Researcher: The design is a 63-residue minibinder against an inositol monophosphatase family protein from Actinomycetes, possibly one domain of it.

The target sequence is: MTLTDDAALAARLVRDAGTLAARMRADGVETATKSSISDVVTAADHAAERLVVDGLSLERPEDGVLGEEGAARQGTSGRTWVIDPVDGTYNFVAGLDWWCSAIALTDGDRLVLGAVHHPATGRTFVGGPDLPTTVDGTPLQPL

The starting binder is: KKKELLKAMKRFFKDVVRYINAEDNDDDDDDDFDEDDFGSSEEAKQFLKALFKFFEKVLKKMQ

Predicted complex (target, then binder):
Amino acid sequence: MTLTDDAALAARLVRDAGTLAARMRADGVETATKSSISDVVTAADHAAERLVVDGLSLERPEDGVLGEEGAARQGTSGRTWVIDPVDGTYNFVAGLDWWCSAIALTDGDRLVLGAVHHPATGRTFVGGPDLPTTVDGTPLQPL
Amino acid sequence: KKKELLKAMKRFFKDVVRYINAEDNDDDDDDDFDEDDFGSSEEAKQFLKALFKFFEKVLKKMQ
């Protein structure tokens, strides 16, 4: 497992999670009343979390997982994926665009990488202490 | 060590927010986020706050 392989996995997982959560919110809003919006958010968060956990179980069975909704696995490698499938729930509940899926990989007391997917723009960011920040795989240009 | 990590993570998240909000601006000045430059600045502030909250969770795990 290389740092590049971990980065590609992180990017794919946050993209898939964010895409799923965004689709579930859009579908739920079409059928839900305002009073049921929190149920839609909870379902989207749980489904997106499960998607990431299942992907990690397949691709990194030795790694730990720490999620928000009780998805926890100690693993045997000393590495832990920290996940937040819907980060920015205030904005997500409000139907706004400023939220993301986020993931980070730790190895003991060290940060290996972080990744963020922003569904409204479709962009995926990856970075870390030993990784240049990229947007959809392209190094970030100064603005 | 912890101080340097915080600085790097803050820079990463600020770059994410800036890139998502990228308009053709002269953003070489000292202002990182301006309501006029980034449209709805309250939503962007809430988003950045949520990212820092996630980062705190990551730091807690690393301890």

How does it sit?

Modeller: All structures and binding effects here are computed predictions, not measurements. The binder lays two helices across the target's strands and adjoining loops. On the first, Leu5 and Met9 meet target Leu111, while Phe12, Val16, Tyr19 and Ile20 gather around target Phe125. On the second, Phe47 rests against target Trp98, and Phe54 covers a patch including target Val82 and Ala102. Each round is compared with the parent, the best design so far.

Researcher: What does Asp28Gly do?

Modeller: Predicted affinity is about the same, so the parent stays. This binder loop position holds no lasting contact with the target, with or without its acidic side chain.

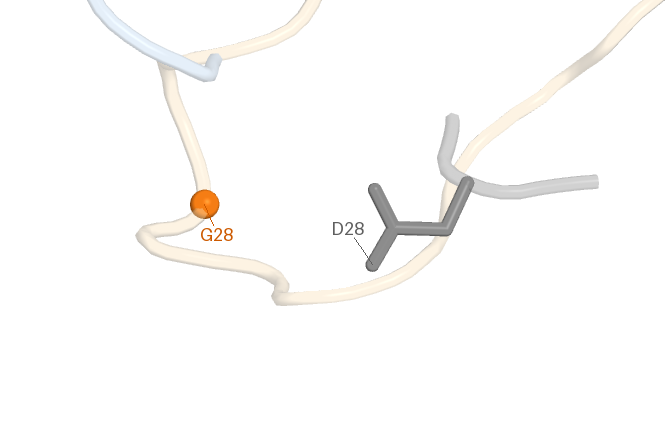
Asp28Gly is shown with the old binder laid onto the new pose, old side chain gray and new residue orange; target residues, blue in close-ups, are too distant to draw. Dashes in these pictures mark polar contacts in a single prediction; a bond that most other predictions lack is treated as absent in the text.

Researcher: And Ile20Tyr, in the first helix?

Modeller: Predicted binding holds level, and the swap is dropped. Tyrosine keeps isoleucine's contacts with target Trp98, His118 and Phe125 and adds hydrogen bonds to His118 and Thr121. Binder Val17 and Asn21 lose touch with target Trp98, which may offset the gain.

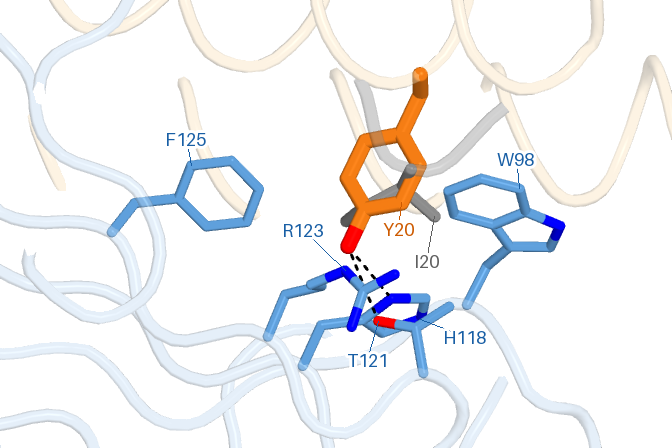
Ile20Tyr is shown with target Trp98, His118, Thr121 and Phe125.

Researcher: What about Arg18Tyr with Ile20Ser?

Modeller: The pair is predicted to bind much like the parent, which stays. Binder Arg18 only grazes target Leu143, and tyrosine finds no steady partner. Ser20 gives up target Phe125 but hydrogen-bonds to His118, perhaps trading nonpolar contact for a polar one.

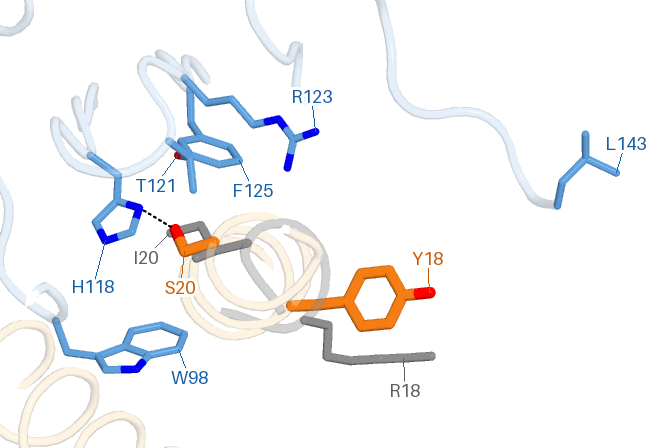
Arg18Tyr and Ile20Ser are shown with target Trp98, His118, Phe125 and Leu143.

Researcher: How does Ala50Ile fare, in the second helix?

Modeller: Predicted affinity increases, making this the new parent. Alanine touches target Asp87, whereas isoleucine also reaches Gly88. The larger, branched side chain plausibly fills space against that loop, where glycine leaves the backbone accessible.

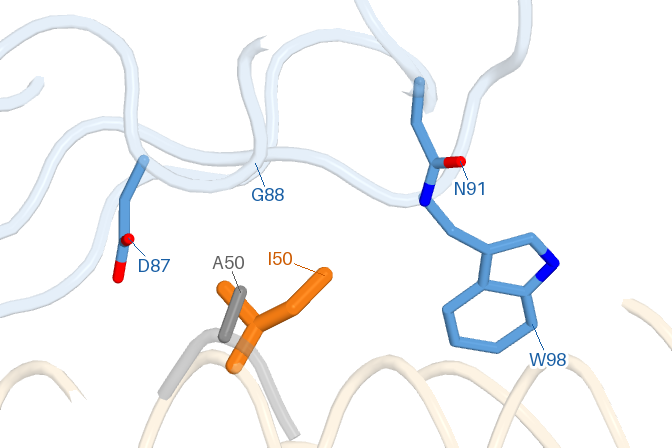
Ala50Ile is shown with target Asp87, Gly88, Asn91 and Trp98.

Researcher: What comes of Ile20Phe with Phe55Ala?

Modeller: This design is predicted to bind better, and both swaps carry forward. Phe20 retains target Trp98, His118 and Phe125 and adds Thr121, while Ala55 loses phenylalanine's contact with target Leu111. Binder Phe12 also gains target Ala115 and Val116. A ring may suit the aromatic neighbours of position 20, but tyrosine brings no gain there, and neither swap is tested alone.

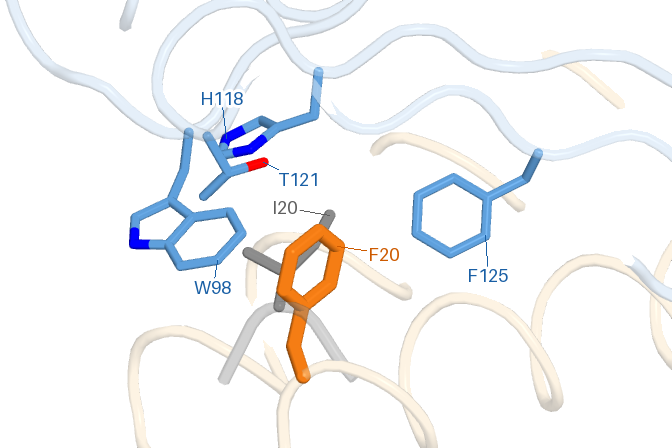
Ile20Phe is shown with target Trp98, His118, Thr121 and Phe125.

Researcher: And Phe12Ile with Leu51Met?

Modeller: Predicted affinity decreases sharply, so the parent stands. In the parent, Phe12 spreads over target Gly114 to Val116, Phe125 to Gly127, and Thr133, and binder Leu51 meets target Val116. The variant cannot be placed reliably, so its contacts are unknown. Isoleucine may fail to replace the broad ring, though methionine could share responsibility.

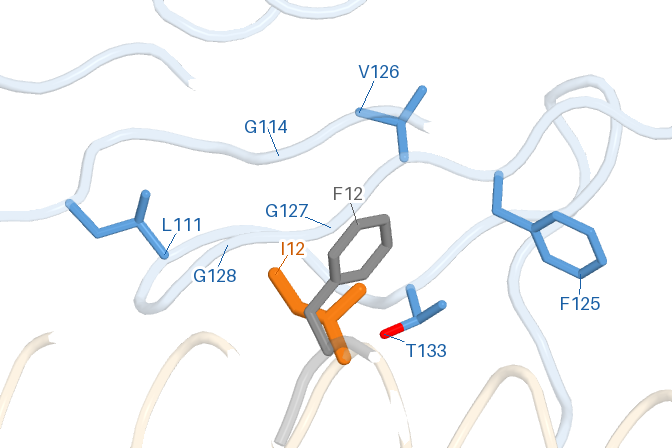
Phe12Ile is shown with target Gly114, Phe125, Gly127 and Thr133.

Researcher: What happens with Glu43Asp and Phe54Glu?

Modeller: The pair is predicted to bind worse and is discarded. Binder position 43 touches target Trp98 either way. Glu54 loses the ring's contacts with target Val82, Ile103 and Ala104 and brings negative charge near Asp84 and Asp87. Repulsion and lost packing are likely causes, although this round doesn't isolate them.

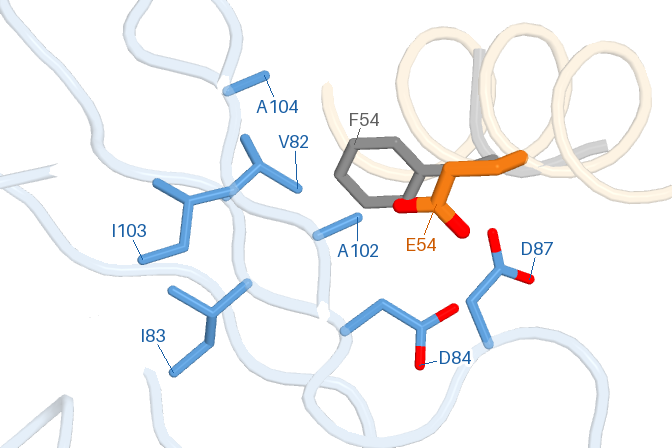
Phe54Glu is shown with target Val82, Asp84, Asp87 and Ala102.

Researcher: How about Asp15Glu with Phe47Val?

Modeller: Predicted affinity decreases, and neither is kept. Glu15 still touches target Thr133 but loses aspartate's hydrogen bond to it and the contact with Leu140. Binder Phe47 lies against target Trp98, Trp99 and Cys100, which valine seems too short to reach. Either loss could matter.

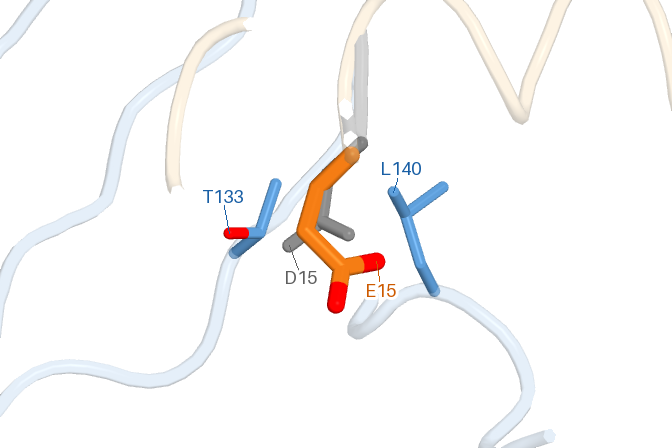
Asp15Glu is shown with target Thr133 and Leu140.

Researcher: What does Leu51Lys do?

Modeller: It is predicted to bind far worse, so leucine stays. Lysine leaves target Val116, touches Cys100 and forms a salt bridge with Asp87. That bridge probably cannot repay the cost of putting a charge into a largely nonpolar spot beneath the binder's second helix.

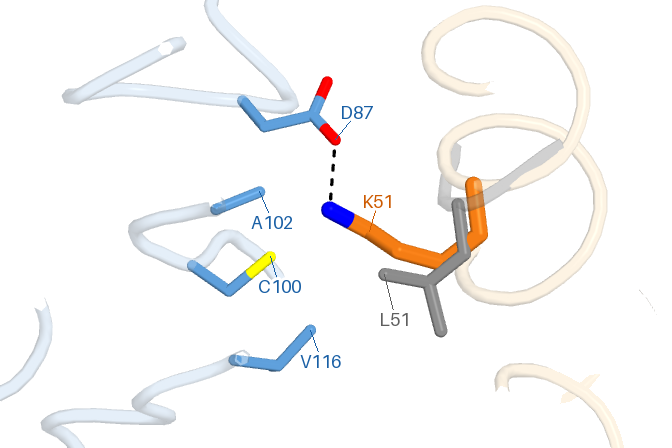
Leu51Lys is shown with target Asp87, Cys100, Ala102 and Val116.

Researcher: And Phe54Leu?

Modeller: Predicted affinity decreases, and the parent keeps phenylalanine. Leucine holds target Ala102, Ile103 and Ala104 but misses Val82 and Asp84. Being nonpolar is apparently not enough here without the ring's reach across both strands.

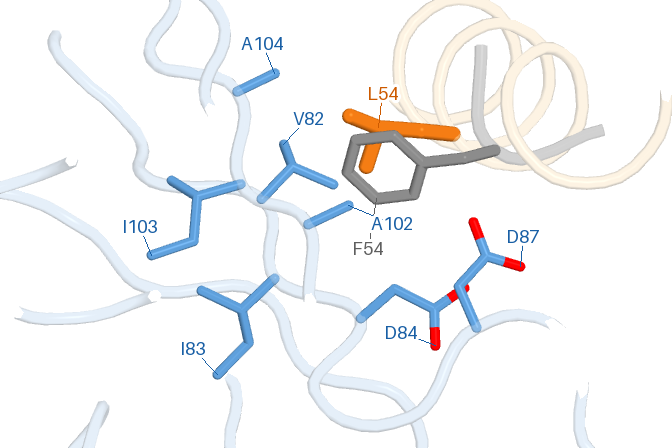
Phe54Leu is shown with target Val82, Asp84, Ala102 and Ala104.

Researcher: What if Phe13Arg accompanies Phe54Leu?

Modeller: That design is predicted to bind far worse and is set aside. It has no trustworthy pose from which to read contacts. The parent's Phe13, in the first helix, touches target Val116. Since Phe54Leu alone costs less, a charge facing that nonpolar residue probably adds to the damage.

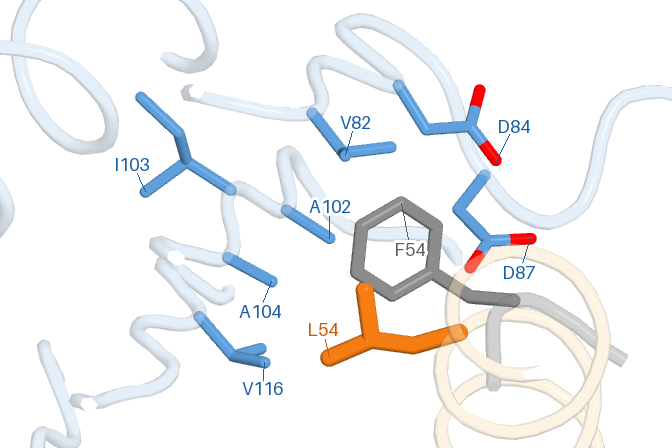
Phe54Leu, from the paired swap, is shown with target Val82, Ala102, Ala104 and Val116.

Researcher: How does Lys1Ser turn out?

Modeller: Predicted affinity increases, and Ser1 joins the parent. Lysine at the binder's tip rests against target Asp109, which serine only brushes, and binder Leu5 gains target Thr106. These small shifts don't clearly explain the result.

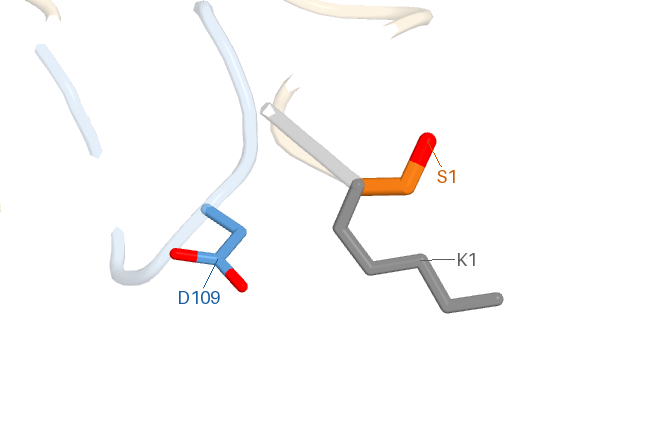
Lys1Ser is shown with target Asp109.

Researcher: What about Lys2His with Leu51Trp?

Modeller: There is a large decrease in predicted affinity, so both are dropped. His2 loses only a glancing contact with target Asp109. Binder Leu51 lightly touches target Asp87, Cys100 and Val116, whereas tryptophan presses against Cys100, Ala102 and Val116. Binder Phe13 loses target Val116, and binder Phe47 loses target Trp99, suggesting that the bulk displaces its neighbours, though His2 may contribute.

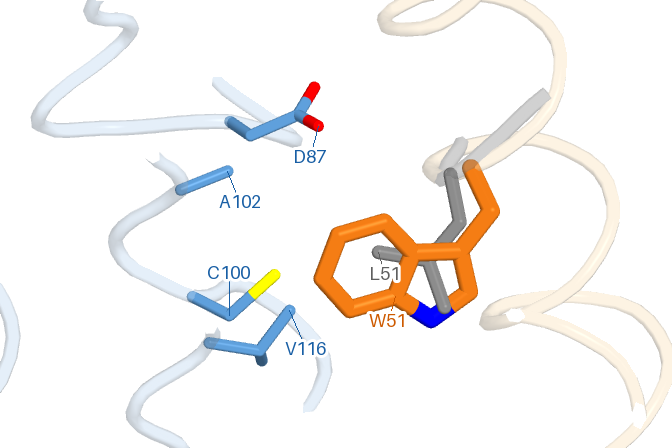
Leu51Trp is shown with target Asp87, Cys100, Ala102 and Val116.

Researcher: And Leu5Ala with Met9Leu, in the first helix?

Modeller: Together they are predicted to bind better, giving a new parent. Ala5 keeps target Arg110 and Leu111 but releases Thr106 and Asp109. Leu9 meets target Leu111 as methionine does, and binder Met62 gains target Arg110. Both new residues favor helices and may settle more easily, but the contacts offer no clear explanation or way to divide the credit.

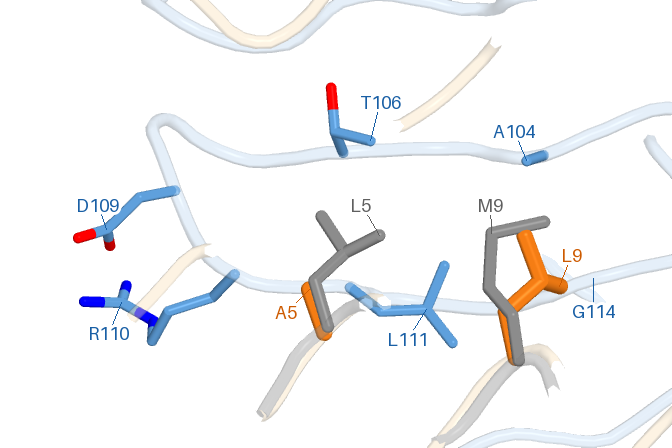
Leu5Ala and Met9Leu are shown with target Thr106, Asp109, Arg110 and Leu111.

Researcher: What follows from Asp15Asn?

Modeller: Predicted affinity is essentially unchanged, and aspartate stays. Both side chains hydrogen-bond to target Thr133, so the charge appears dispensable.

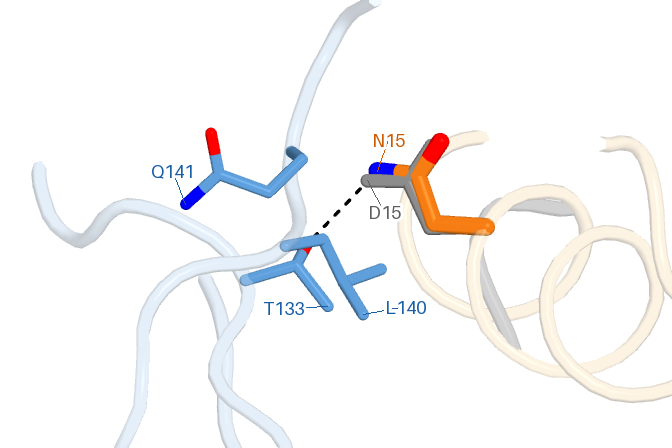
Asp15Asn is shown with target Thr133, Leu140 and Gln141.

Researcher: And Asp15Tyr with Met62Leu?

Modeller: Predicted binding is comparable, so the parent remains. Tyr15 trades the hydrogen bond with target Thr133 for one to the backbone of Leu143, and also reaches Leu140 and Pro142. Leu62, ending the binder's second helix, keeps target Thr106 and Asp109 but loses Arg110. A wider footprint need not raise predicted affinity.

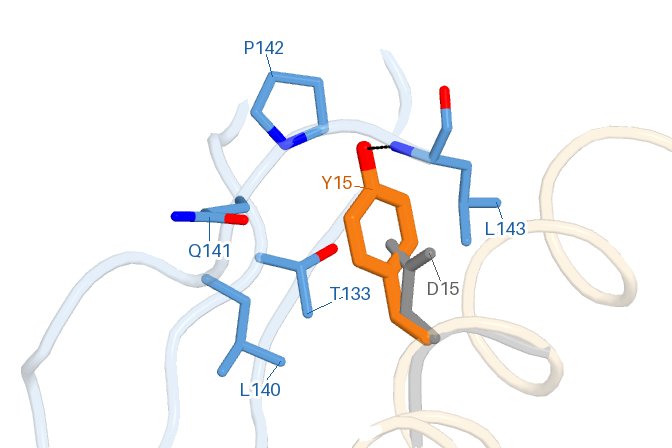
Asp15Tyr is shown with target Thr133, Leu140, Pro142 and Leu143.

Researcher: How do Val16Lys and Lys57Ile fare?

Modeller: The variant is predicted to bind far worse and is not kept. In the parent, Val16 touches target Phe125 and Lys57 forms a salt bridge with target Glu68. The variant's placement is too uncertain to give contacts. Charge beside the aromatic ring, loss of the bridge, or both could be responsible.

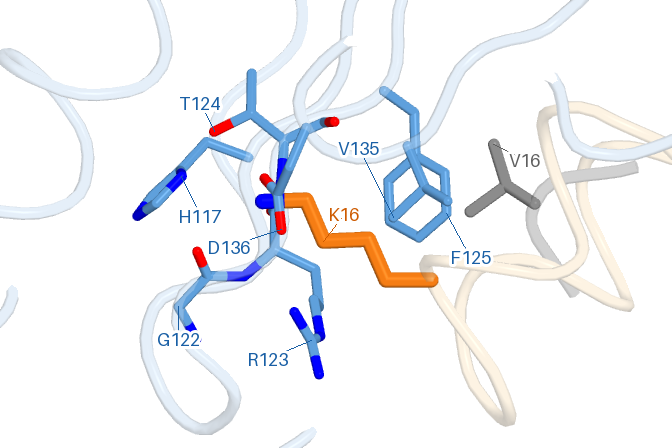
Val16Lys, with the variant laid onto the parent's pose, is shown with target Arg123, Phe125 and Val135.

Researcher: What does Asn21Lys do?

Modeller: Predicted affinity hardly moves, leaving the parent in place. Neither side chain at this first-helix position steadily engages the target.

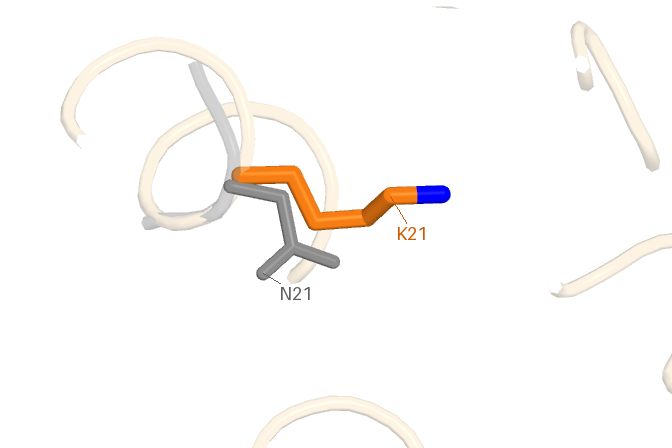
Asn21Lys is shown with no target residue near enough to draw.

Researcher: And Gln46Asn?

Modeller: It is predicted to bind about equally well and isn't adopted. Glutamine on the second helix has no persistent target partner, nor does the shorter amide.

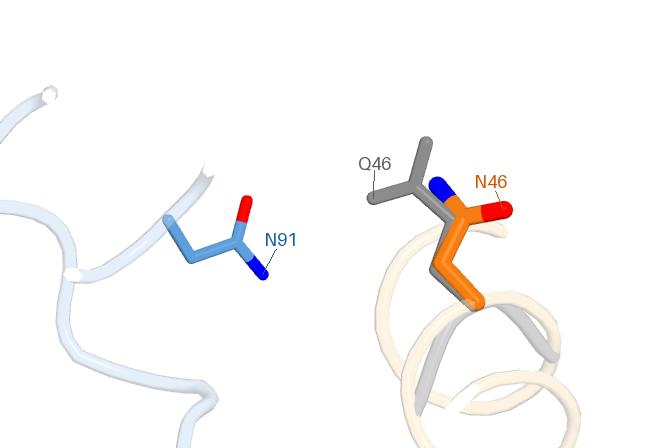
Gln46Asn is shown with target Asn91.

Researcher: Which design is best overall?

Modeller: The one carrying Lys1Ser, Leu5Ala, Met9Leu, Ile20Phe, Ala50Ile and Phe55Ala. It is predicted to bind far better than the start, with a confidently modelled interface.

Its sequence is: SKKEALKALKRFFKDVVRYFNAEDNDDDDDDDFDEDDFGSSEEAKQFLKILFKFAEKVLKKMQ

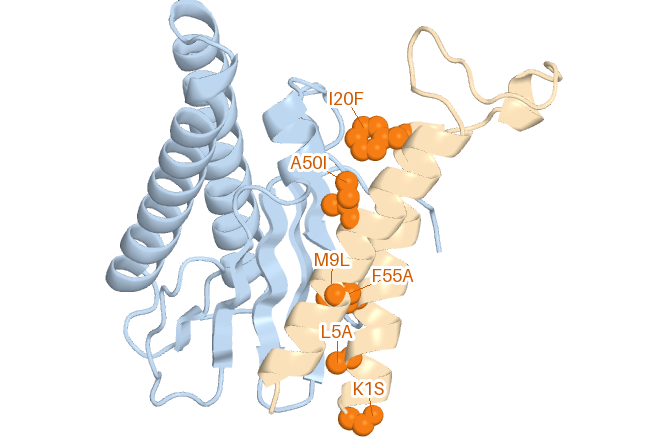
The whole final complex is shown with the target pale blue, the binder pale orange and side chains that differ from the start as orange spheres.

Researcher: What does this target want from a binder?

Modeller: The predictions favor a nonpolar face rich in aromatic rings: binder Phe12 on the target strands around Val116 and Phe125, Phe20 by target His118, Phe47 against target Trp98, and Phe54 spanning target Val82 and Ala102. Between them, they favor nonpolar binder residues at 13 and 16, a moderately sized leucine at 51, and isoleucine over alanine at 50. Near the binder's tip, they favor Ser1, and Ala5 paired with Leu9.

At the edges, binder Asp15 hydrogen-bonds to target Thr133, as asparagine can, and binder Lys57 pairs with target Glu68. The swaps at binder positions 21, 28 and 46 make little predicted difference.

The clearest things to avoid in the binder are lysine at 51 and shrinking Phe54 to leucine. Paired swaps also argue, less directly, against charge at 13, 16 or 54, tryptophan at 51, and smaller side chains at 12 or 47.